The site on this helix-turn-helix transcriptional regulator from Paracoccus pantotrophus posed a mixed chemical problem: its leucines, isoleucines and aromatic rings lay among charged side chains and loop backbone. A binder had to cover the greasy parts without stranding the polar groups.

Target sequence: MKLRAIRESKGLSQAQLGELIGKDQATVQRAETMHKSAKLETYIACADALGVELSDIFTESRSDEEALLVIAYRSASSAARSRVLANLSEAEALPTEDDSRAKKADKGLGG

The starting design, a helical minibinder of 66 residues: SLSNLEKRKDYFLRAGILVRRLEAALRRAGGLSASERRRRMRALIRDLDQTDDEEEATRIFERHVQ

Predicted starting complex, target first:
Amino acid sequence: MKLRAIRESKGLSQAQLGELIGKDQATVQRAETMHKSAKLETYIACADALGVELSDIFTESRSDEEALLVIAYRSASSAARSRVLANLSEAEALPTEDDSRAKKADKGLGG
Amino acid sequence: SLSNLEKRKDYFLRAGILVRRLEAALRRAGGLSASERRRRMRALIRDLDQTDDEEEATRIFERHVQ
Repeated sequence: MKLRAIRESKGLSQAQLGELIGKDQATVQRAETMHKSAKLETYIACADALGVELSDIFTESRSDEEALLVIAYRSASSAARSRVLANLSEAEALPTEDDSRAKKADKGLGG
Repeated sequence: SLSNLEKRKDYFLRAGILVRRLEAALRRAGGLSASERRRRMRALIRDLDQTDDEEEATRIFERHVQ
């Protein structure tokens, strides 16, 4: 979580960032600590106000496997990247047999 | 634990991508003002804030992009 570091690098207090996004200091504090009440809306607003992406706020290397996947993806051709994303999406989208029968109009067992 | 926080980070990253995809789809379709596009995006964000499940988030997105 890098929200606090990014905010501080821009010279902003929590209250100042809150003012830019229409929230109070406590809302920014909760977002920076990932409190259970912190909302997606707040993180999107912070990213916009700070001129960064959500990936700049949240992405840290968490495992060697995840780091290697990112390195391989960045080095891959556009065609290879598309195939990887399609395969992952297809694996998650496969319906159950009951769903396939109920949705016979799709004409397939795959997703 | 740390695995729960990491799952939340991953969810927020995916949810953010879906919001950007909705914006792109609305701009491509045309016919909406900037304020109407923001309203549609805020509605998606509100629904995405009510789940932490990746598959449900995708289903929510699909309802909003129609």

All structures and outcomes here came from computation, not from experiment. Each mutant of the binder was built on, and compared with, the best design so far, the baseline.

Honestly, the Glu6→Gln mutant looked like a wash in the prediction. Neither side chain at this helix 1 position made lasting contact with the target, and the baseline stayed as it was.

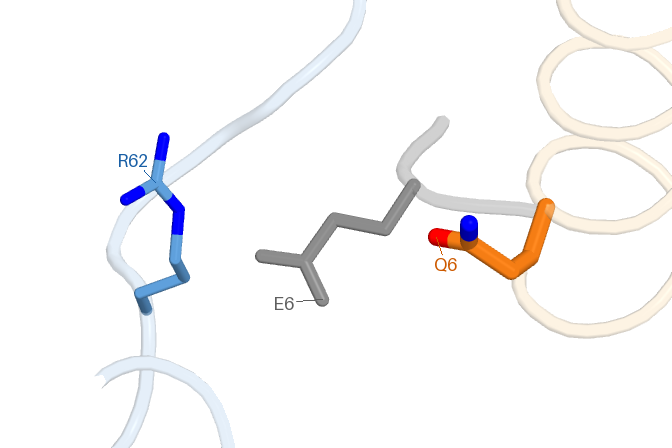
Glu6→Gln with target Arg62, showing the old side chain in gray, the new one in orange and the target in blue. Throughout, dashed lines are the polar contacts of just the one model drawn; the text counts only contacts that most of the models share.

The predicted interaction between the target and the Asp10→Phe variant benefited. The aspartate had no stable partner, whereas the ring rested on target Ala67, and its helix 1 neighbors Arg14 and Ile17 now reached target Ile71. A nonpolar face probably suited this patch better than a carboxylate. This became the baseline.

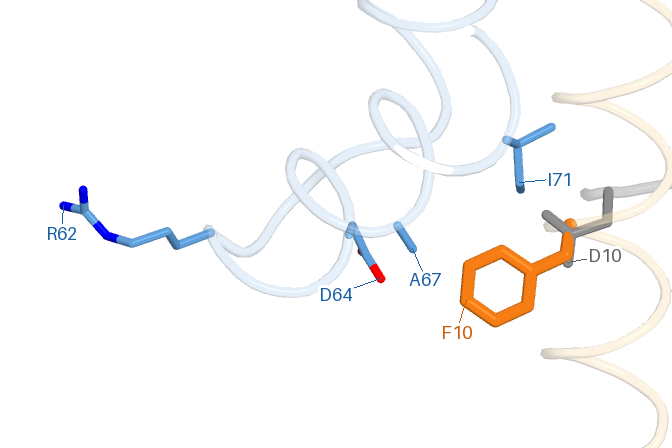
Asp10→Phe with target Arg62, Asp64, Ala67 and Ile71.

According to the prediction, Lys9→Gln made the binder far worse at holding the target. The lysine had lain against target Phe58 and formed a salt bridge with Asp64. The shorter, neutral glutamine met only target Met34, the binder shifted, and the new contacts with target Ile71 went, suggesting that the lysine had helped position the helix.

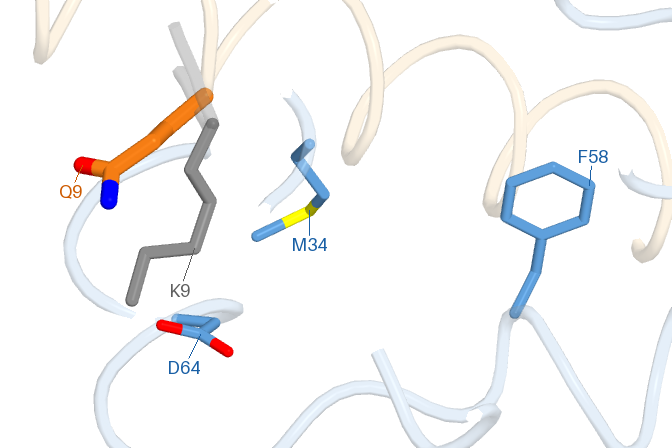
Lys9→Gln with target Met34, Phe58 and Asp64.

Arg8→Gln, Phe12→Tyr and Ile17→Ser together left a much weaker predicted binder. Arg8 had hydrogen-bonded to the target backbone at Met34, His35 and Ala38. Phe12 had sat among target Met34, Leu40, Tyr43 and Phe58, and Ile17 against target Leu68, Ile71 and Ala72. The mutant could not be placed reliably, and no single mutation could be blamed.

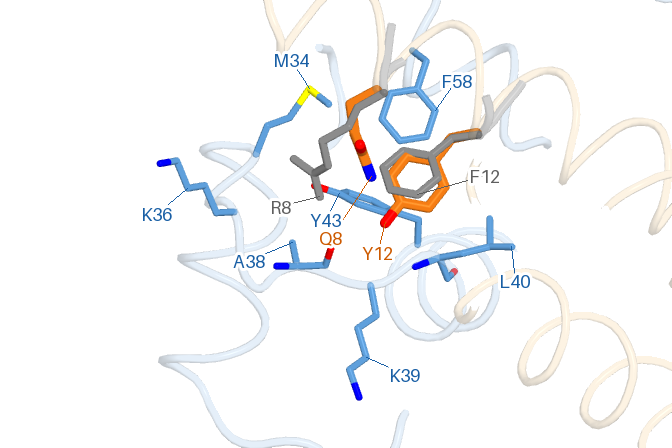
Phe12→Tyr and Arg8→Gln laid onto the earlier pose, with target Met34, Ala38, Leu40, Tyr43 and Phe58.

Modelled binding after Phe12→Asn, Ile17→Tyr and Arg21→Ser deteriorated sharply. The binder sat differently, with Asn12 keeping only target Leu40 of the ring's partners. Tyr17 and Ser21 found no steady partner, and Arg21's hydrogen bond to the backbone of target Ser75 was gone. Lost hydrophobic burial plausibly contributed.

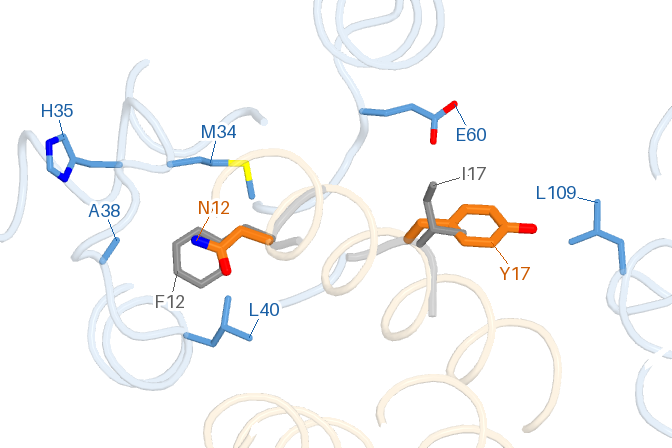
Phe12→Asn and Ile17→Tyr, the old binder overlaid on the new pose, with target Met34, His35, Ala38 and Leu40.

The Lys9→Leu, Arg14→Ser and Asp49→Asn mutant looked like a long step backward in the calculation, which yielded no trustworthy complex. It removed the charge that paired with target Asp64 and the arginine that reached target Ile71 and Ser75. On helix 2, Asp49 had accepted hydrogen bonds from the backbone of target Leu40 and Glu41, a job a neutral amide generally does less well.

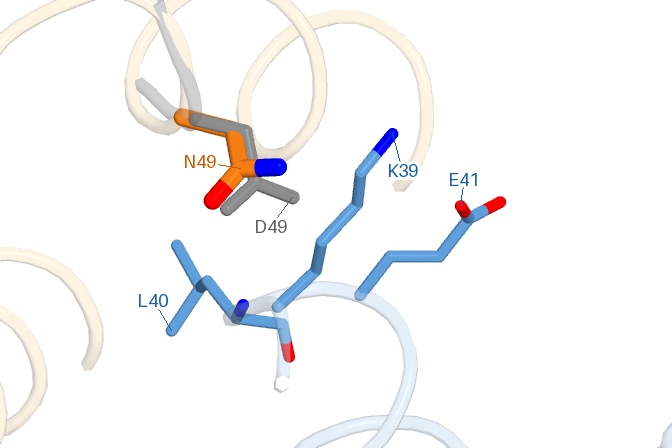
Asp49→Asn laid onto the earlier pose, with target Lys39, Leu40 and Glu41.

The computed interaction with the Phe12→Gln, Arg14→Met and Ile17→Glu variant suffered badly. There was no dependable structure to inspect, but two hydrophobic contact residues had turned polar, and burying them would presumably have been costly.

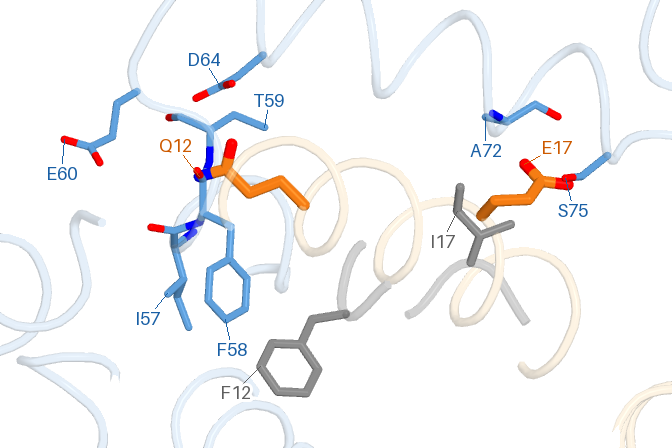
Phe12→Gln and Ile17→Glu laid onto the earlier pose, with target Phe58, Asp64, Ala72 and Ser75.

Leu5→Glu was predicted to make the binder much worse at holding the target. Leucine had covered target Met34, while glutamate held nothing. The binder shifted, its Arg8 losing the backbone bonds to target Met34 and His35, and its Lys9 leaving target Phe58. That small greasy contact seemed to steady the start of helix 1.

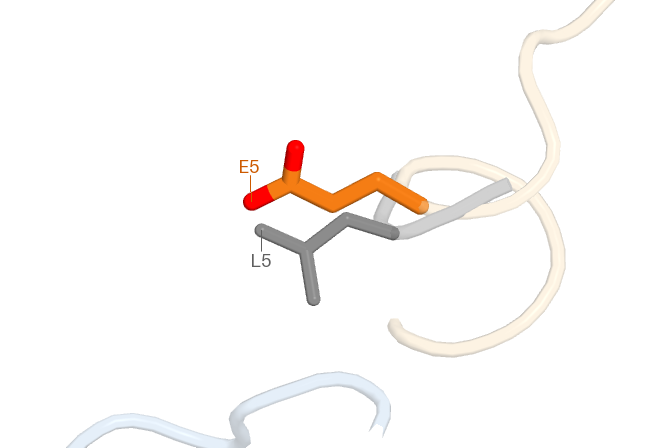
Leu5→Glu, the old binder overlaid on the new pose, with no target residue near enough to draw.

Ile17→Met, Arg20→His and Arg21→Phe left the binder far weaker in the model, with no convincing placement. Arg20 had formed a salt bridge with target Glu53, which a shorter, mostly neutral histidine would struggle to keep, though the changes at 17 and 21 could have mattered as much.

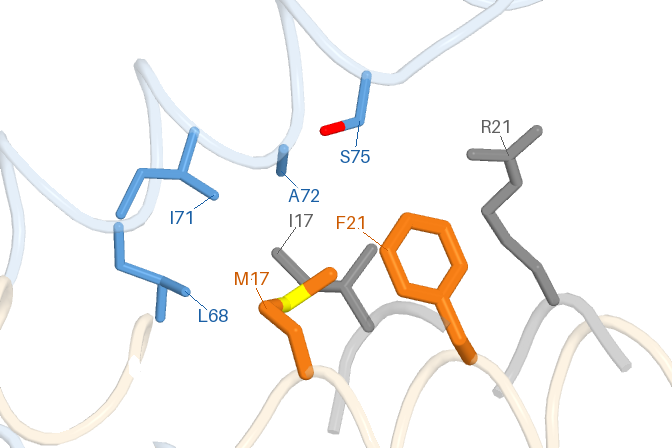
Arg21→Phe and Ile17→Met laid onto the earlier pose, with target Leu68, Ile71, Ala72 and Ser75.

Predicted binding after Phe12→Glu deteriorated severely, and no reliable complex emerged. This mutation isolated position 12: the pocket formed by target Met34, Leu40, Tyr43 and Phe58 apparently could not accept a carboxylate in place of the ring.

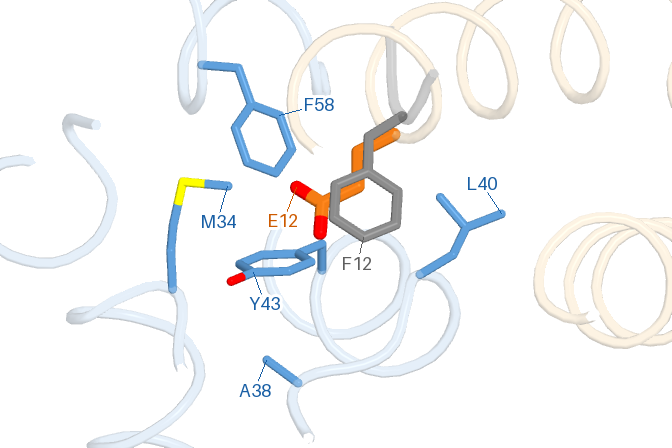
Phe12→Glu laid onto the earlier pose, with target Met34, Leu40, Tyr43 and Phe58.

The Arg14→Phe mutant looked like an improvement in the prediction. Arginine had touched target Ile71 and hydrogen-bonded to Ser75, whereas the ring lay against target Val84. Burying nonpolar surface may have outweighed the lost bond, and Phe14 joined the baseline.

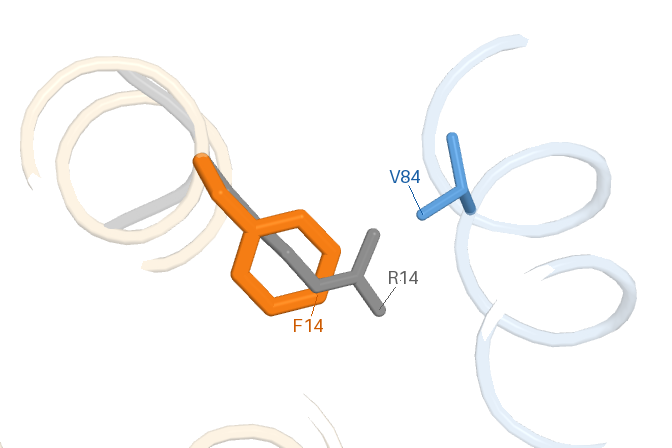
Arg14→Phe, the old binder overlaid on the new pose, with target Val84.

The modelled interaction with the Leu13→Phe variant suffered greatly. Leucine had fitted against target Leu54, Ser55 and Phe58; phenylalanine kept only Ser55 of these and reached target Leu69. The rigid ring was probably too bulky for the leucine's niche.

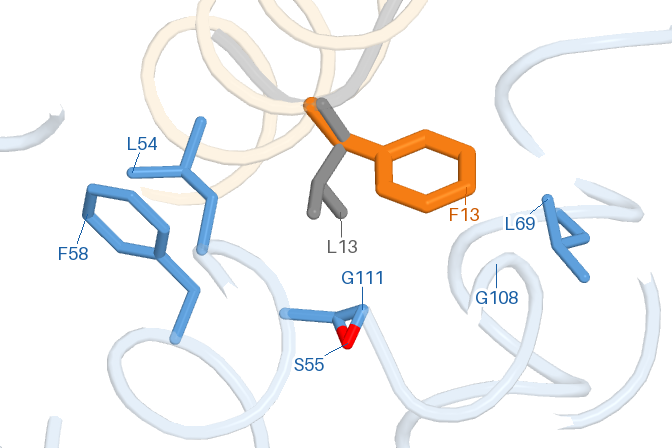
Leu13→Phe with target Leu54, Ser55, Phe58 and Leu69.

According to the prediction, Arg21→Phe, Asp49→Glu and Glu62→Trp made the binder far worse at holding the target. Position 21 traded polar bonds to target Asn87 and Glu90 for packing against Leu69 and Leu88. Position 62, on helix 3, traded a salt bridge with target Arg83 for contact with Ala76, Arg81 and Val84. Glu49 kept the backbone bonds but left target Lys39, and the binder shifted. The added packing apparently did not make up for these disturbances.

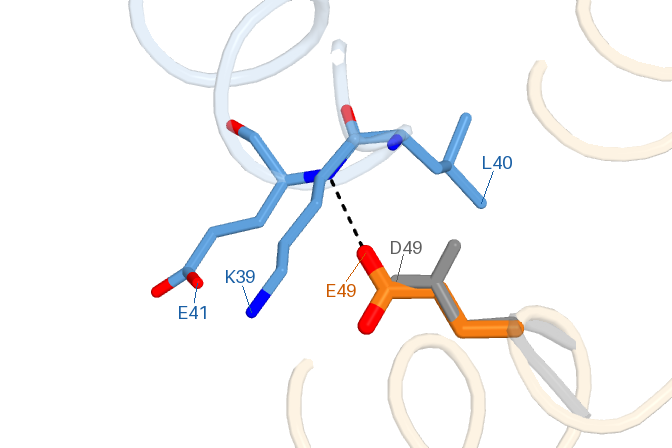
Asp49→Glu, the old binder overlaid on the new pose, with target Lys39, Leu40 and Glu41.

Phe10→Trp, Leu13→Met and Met41→Lys left a stronger predicted binder. Phe10 had by then been resting on target Ile71 and Ala72, and the larger indole spread over Asp64, Ala67, Leu68 and Ile71. Met13 kept target Phe58 and exchanged Leu54 and Ser55 for Leu68. On helix 2, Lys41 formed a salt bridge with target Asp48 where methionine had been idle. All three entered the baseline, their separate shares unknown.

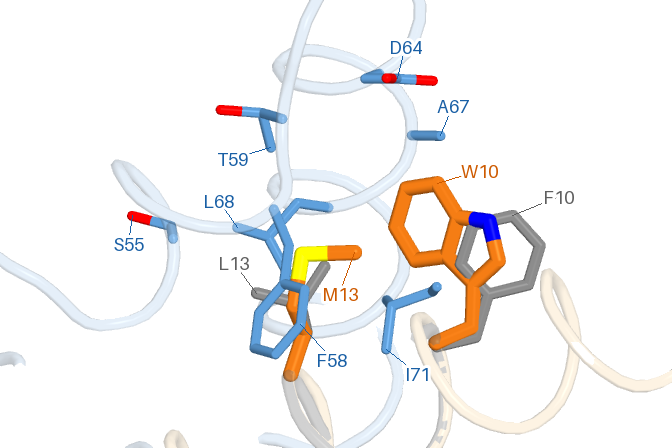
Phe10→Trp and Leu13→Met, the old binder overlaid on the new pose, with target Phe58, Asp64, Ala67, Leu68 and Ile71.

Computed binding after Leu5→Arg, Trp10→Arg and Lys41→Val remained comparable. Arg5 still covered target Met34, perhaps with its aliphatic stem, but Arg10 kept only target Ile71 and Val41 gave up the salt bridge. Although binder Ile17 gained target Leu68, the contacts did not really explain the tie. The baseline stood.

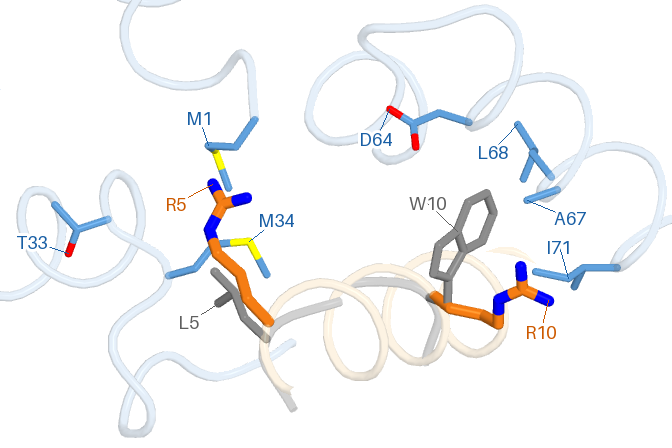
Trp10→Arg and Leu5→Arg with target Met34, Asp64, Ala67, Leu68 and Ile71.

Honestly, the Trp10→Tyr, Met13→Leu and Val65→Leu mutant looked like an improvement in the model. Tyrosine gave up target Leu68 but kept Ala67 and Ile71 and added a hydrogen bond to Asp64. The restored Leu13 nestled against target Leu54, Ser55, Phe58 and Ile71, while position 65 on helix 3 stayed out of the interface. Binder Arg20 also gained a salt bridge to target Asp48. The whole set was carried forward.

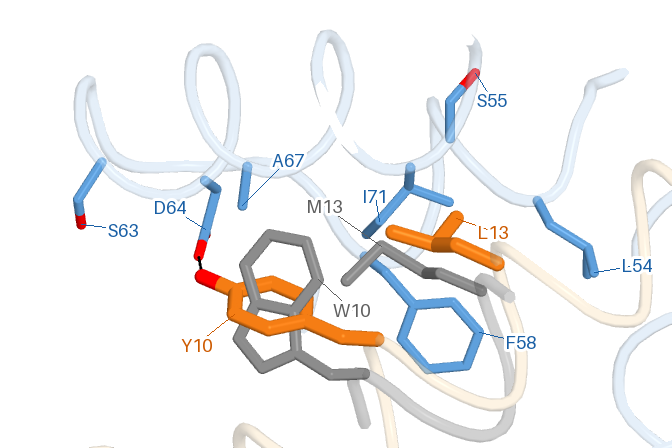
Trp10→Tyr and Met13→Leu with target Leu54, Ser55, Phe58, Asp64, Ala67 and Ile71.

The predicted interaction with the Ile17→His, Val19→Trp and Asp49→Tyr variant suffered heavily, and the binder found no credible position. Ile17 had touched target Ala72 and Ser75, and Val19 target Ile44. Crowding by the new rings, or loss of the carboxylate that held the target backbone, could have been responsible.

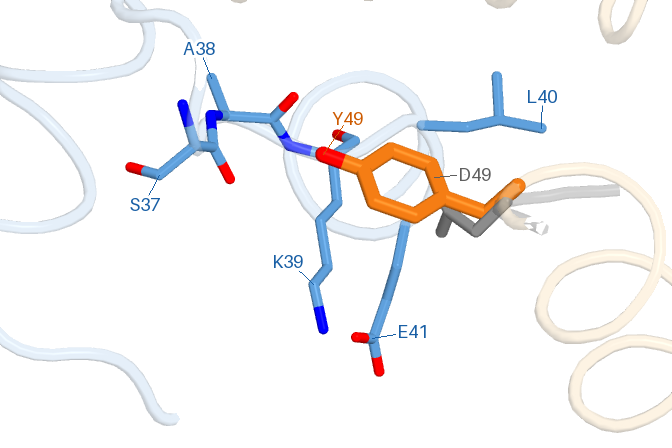
Asp49→Tyr laid onto the earlier pose, with target Lys39, Leu40 and Glu41.

According to the prediction, Tyr10→Phe made the binder worse at holding the target. The ring still lay on target Ala67 and Ile71 but no longer engaged Asp64, and binder Arg20 lost its bridge to target Asp48. Since only the hydroxyl had been removed, its hydrogen bond probably mattered, and Tyr10 stayed.

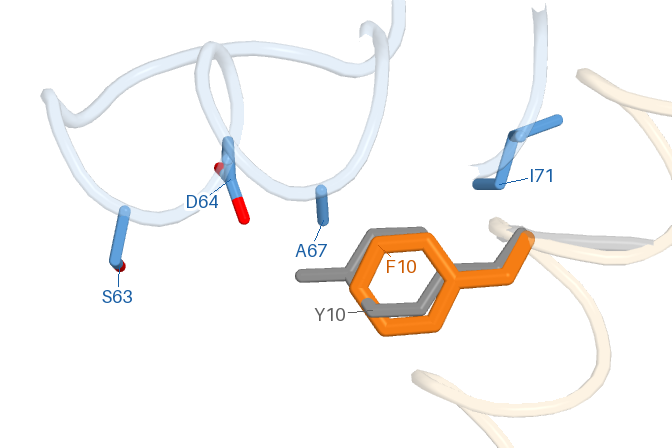
Tyr10→Phe with target Ser63, Asp64, Ala67 and Ile71.

The best design overall carried Asp10→Tyr, Arg14→Phe, Met41→Lys and Val65→Leu. It was predicted to bind far better than the start, with a confidently modelled interface.

Its sequence: SLSNLEKRKYYFLFAGILVRRLEAALRRAGGLSASERRRRKRALIRDLDQTDDEEEATRIFERHLQ

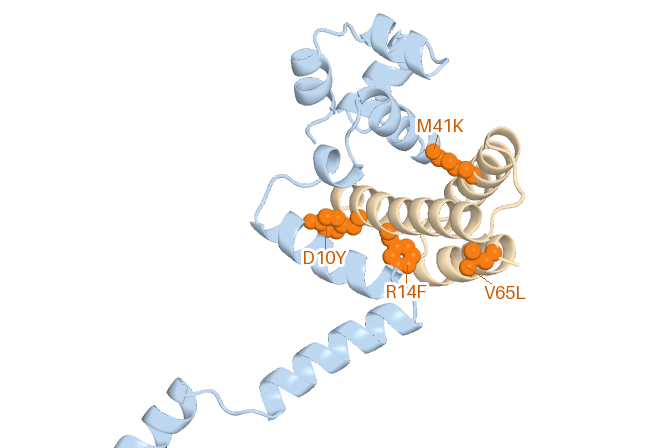
The whole final complex, target in pale blue and binder in pale orange, with side chains that differ from the start as orange spheres.

The predictions favored a largely hydrophobic face on binder helix 1: Phe12 against target Leu40, Tyr43 and Phe58, leucine rather than a ring at 13, and a side chain at 5 able to cover target Met34. Aromatics suited positions 10 and 14, with Tyr10 bonding to target Asp64 and Phe14 ending up against target Ile71, Arg74 and Ser75. Around that core they favored Lys9 paired with target Asp64. They also kept Ile17 against the target, Arg8 and Asp49 bonded to its backbone and Arg20 facing its carboxylates, although these were only tested in combination. The things to avoid were polar replacements for Phe12, an acid at 5, loss of the charge at 9, and trading established polar contacts for sheer bulk.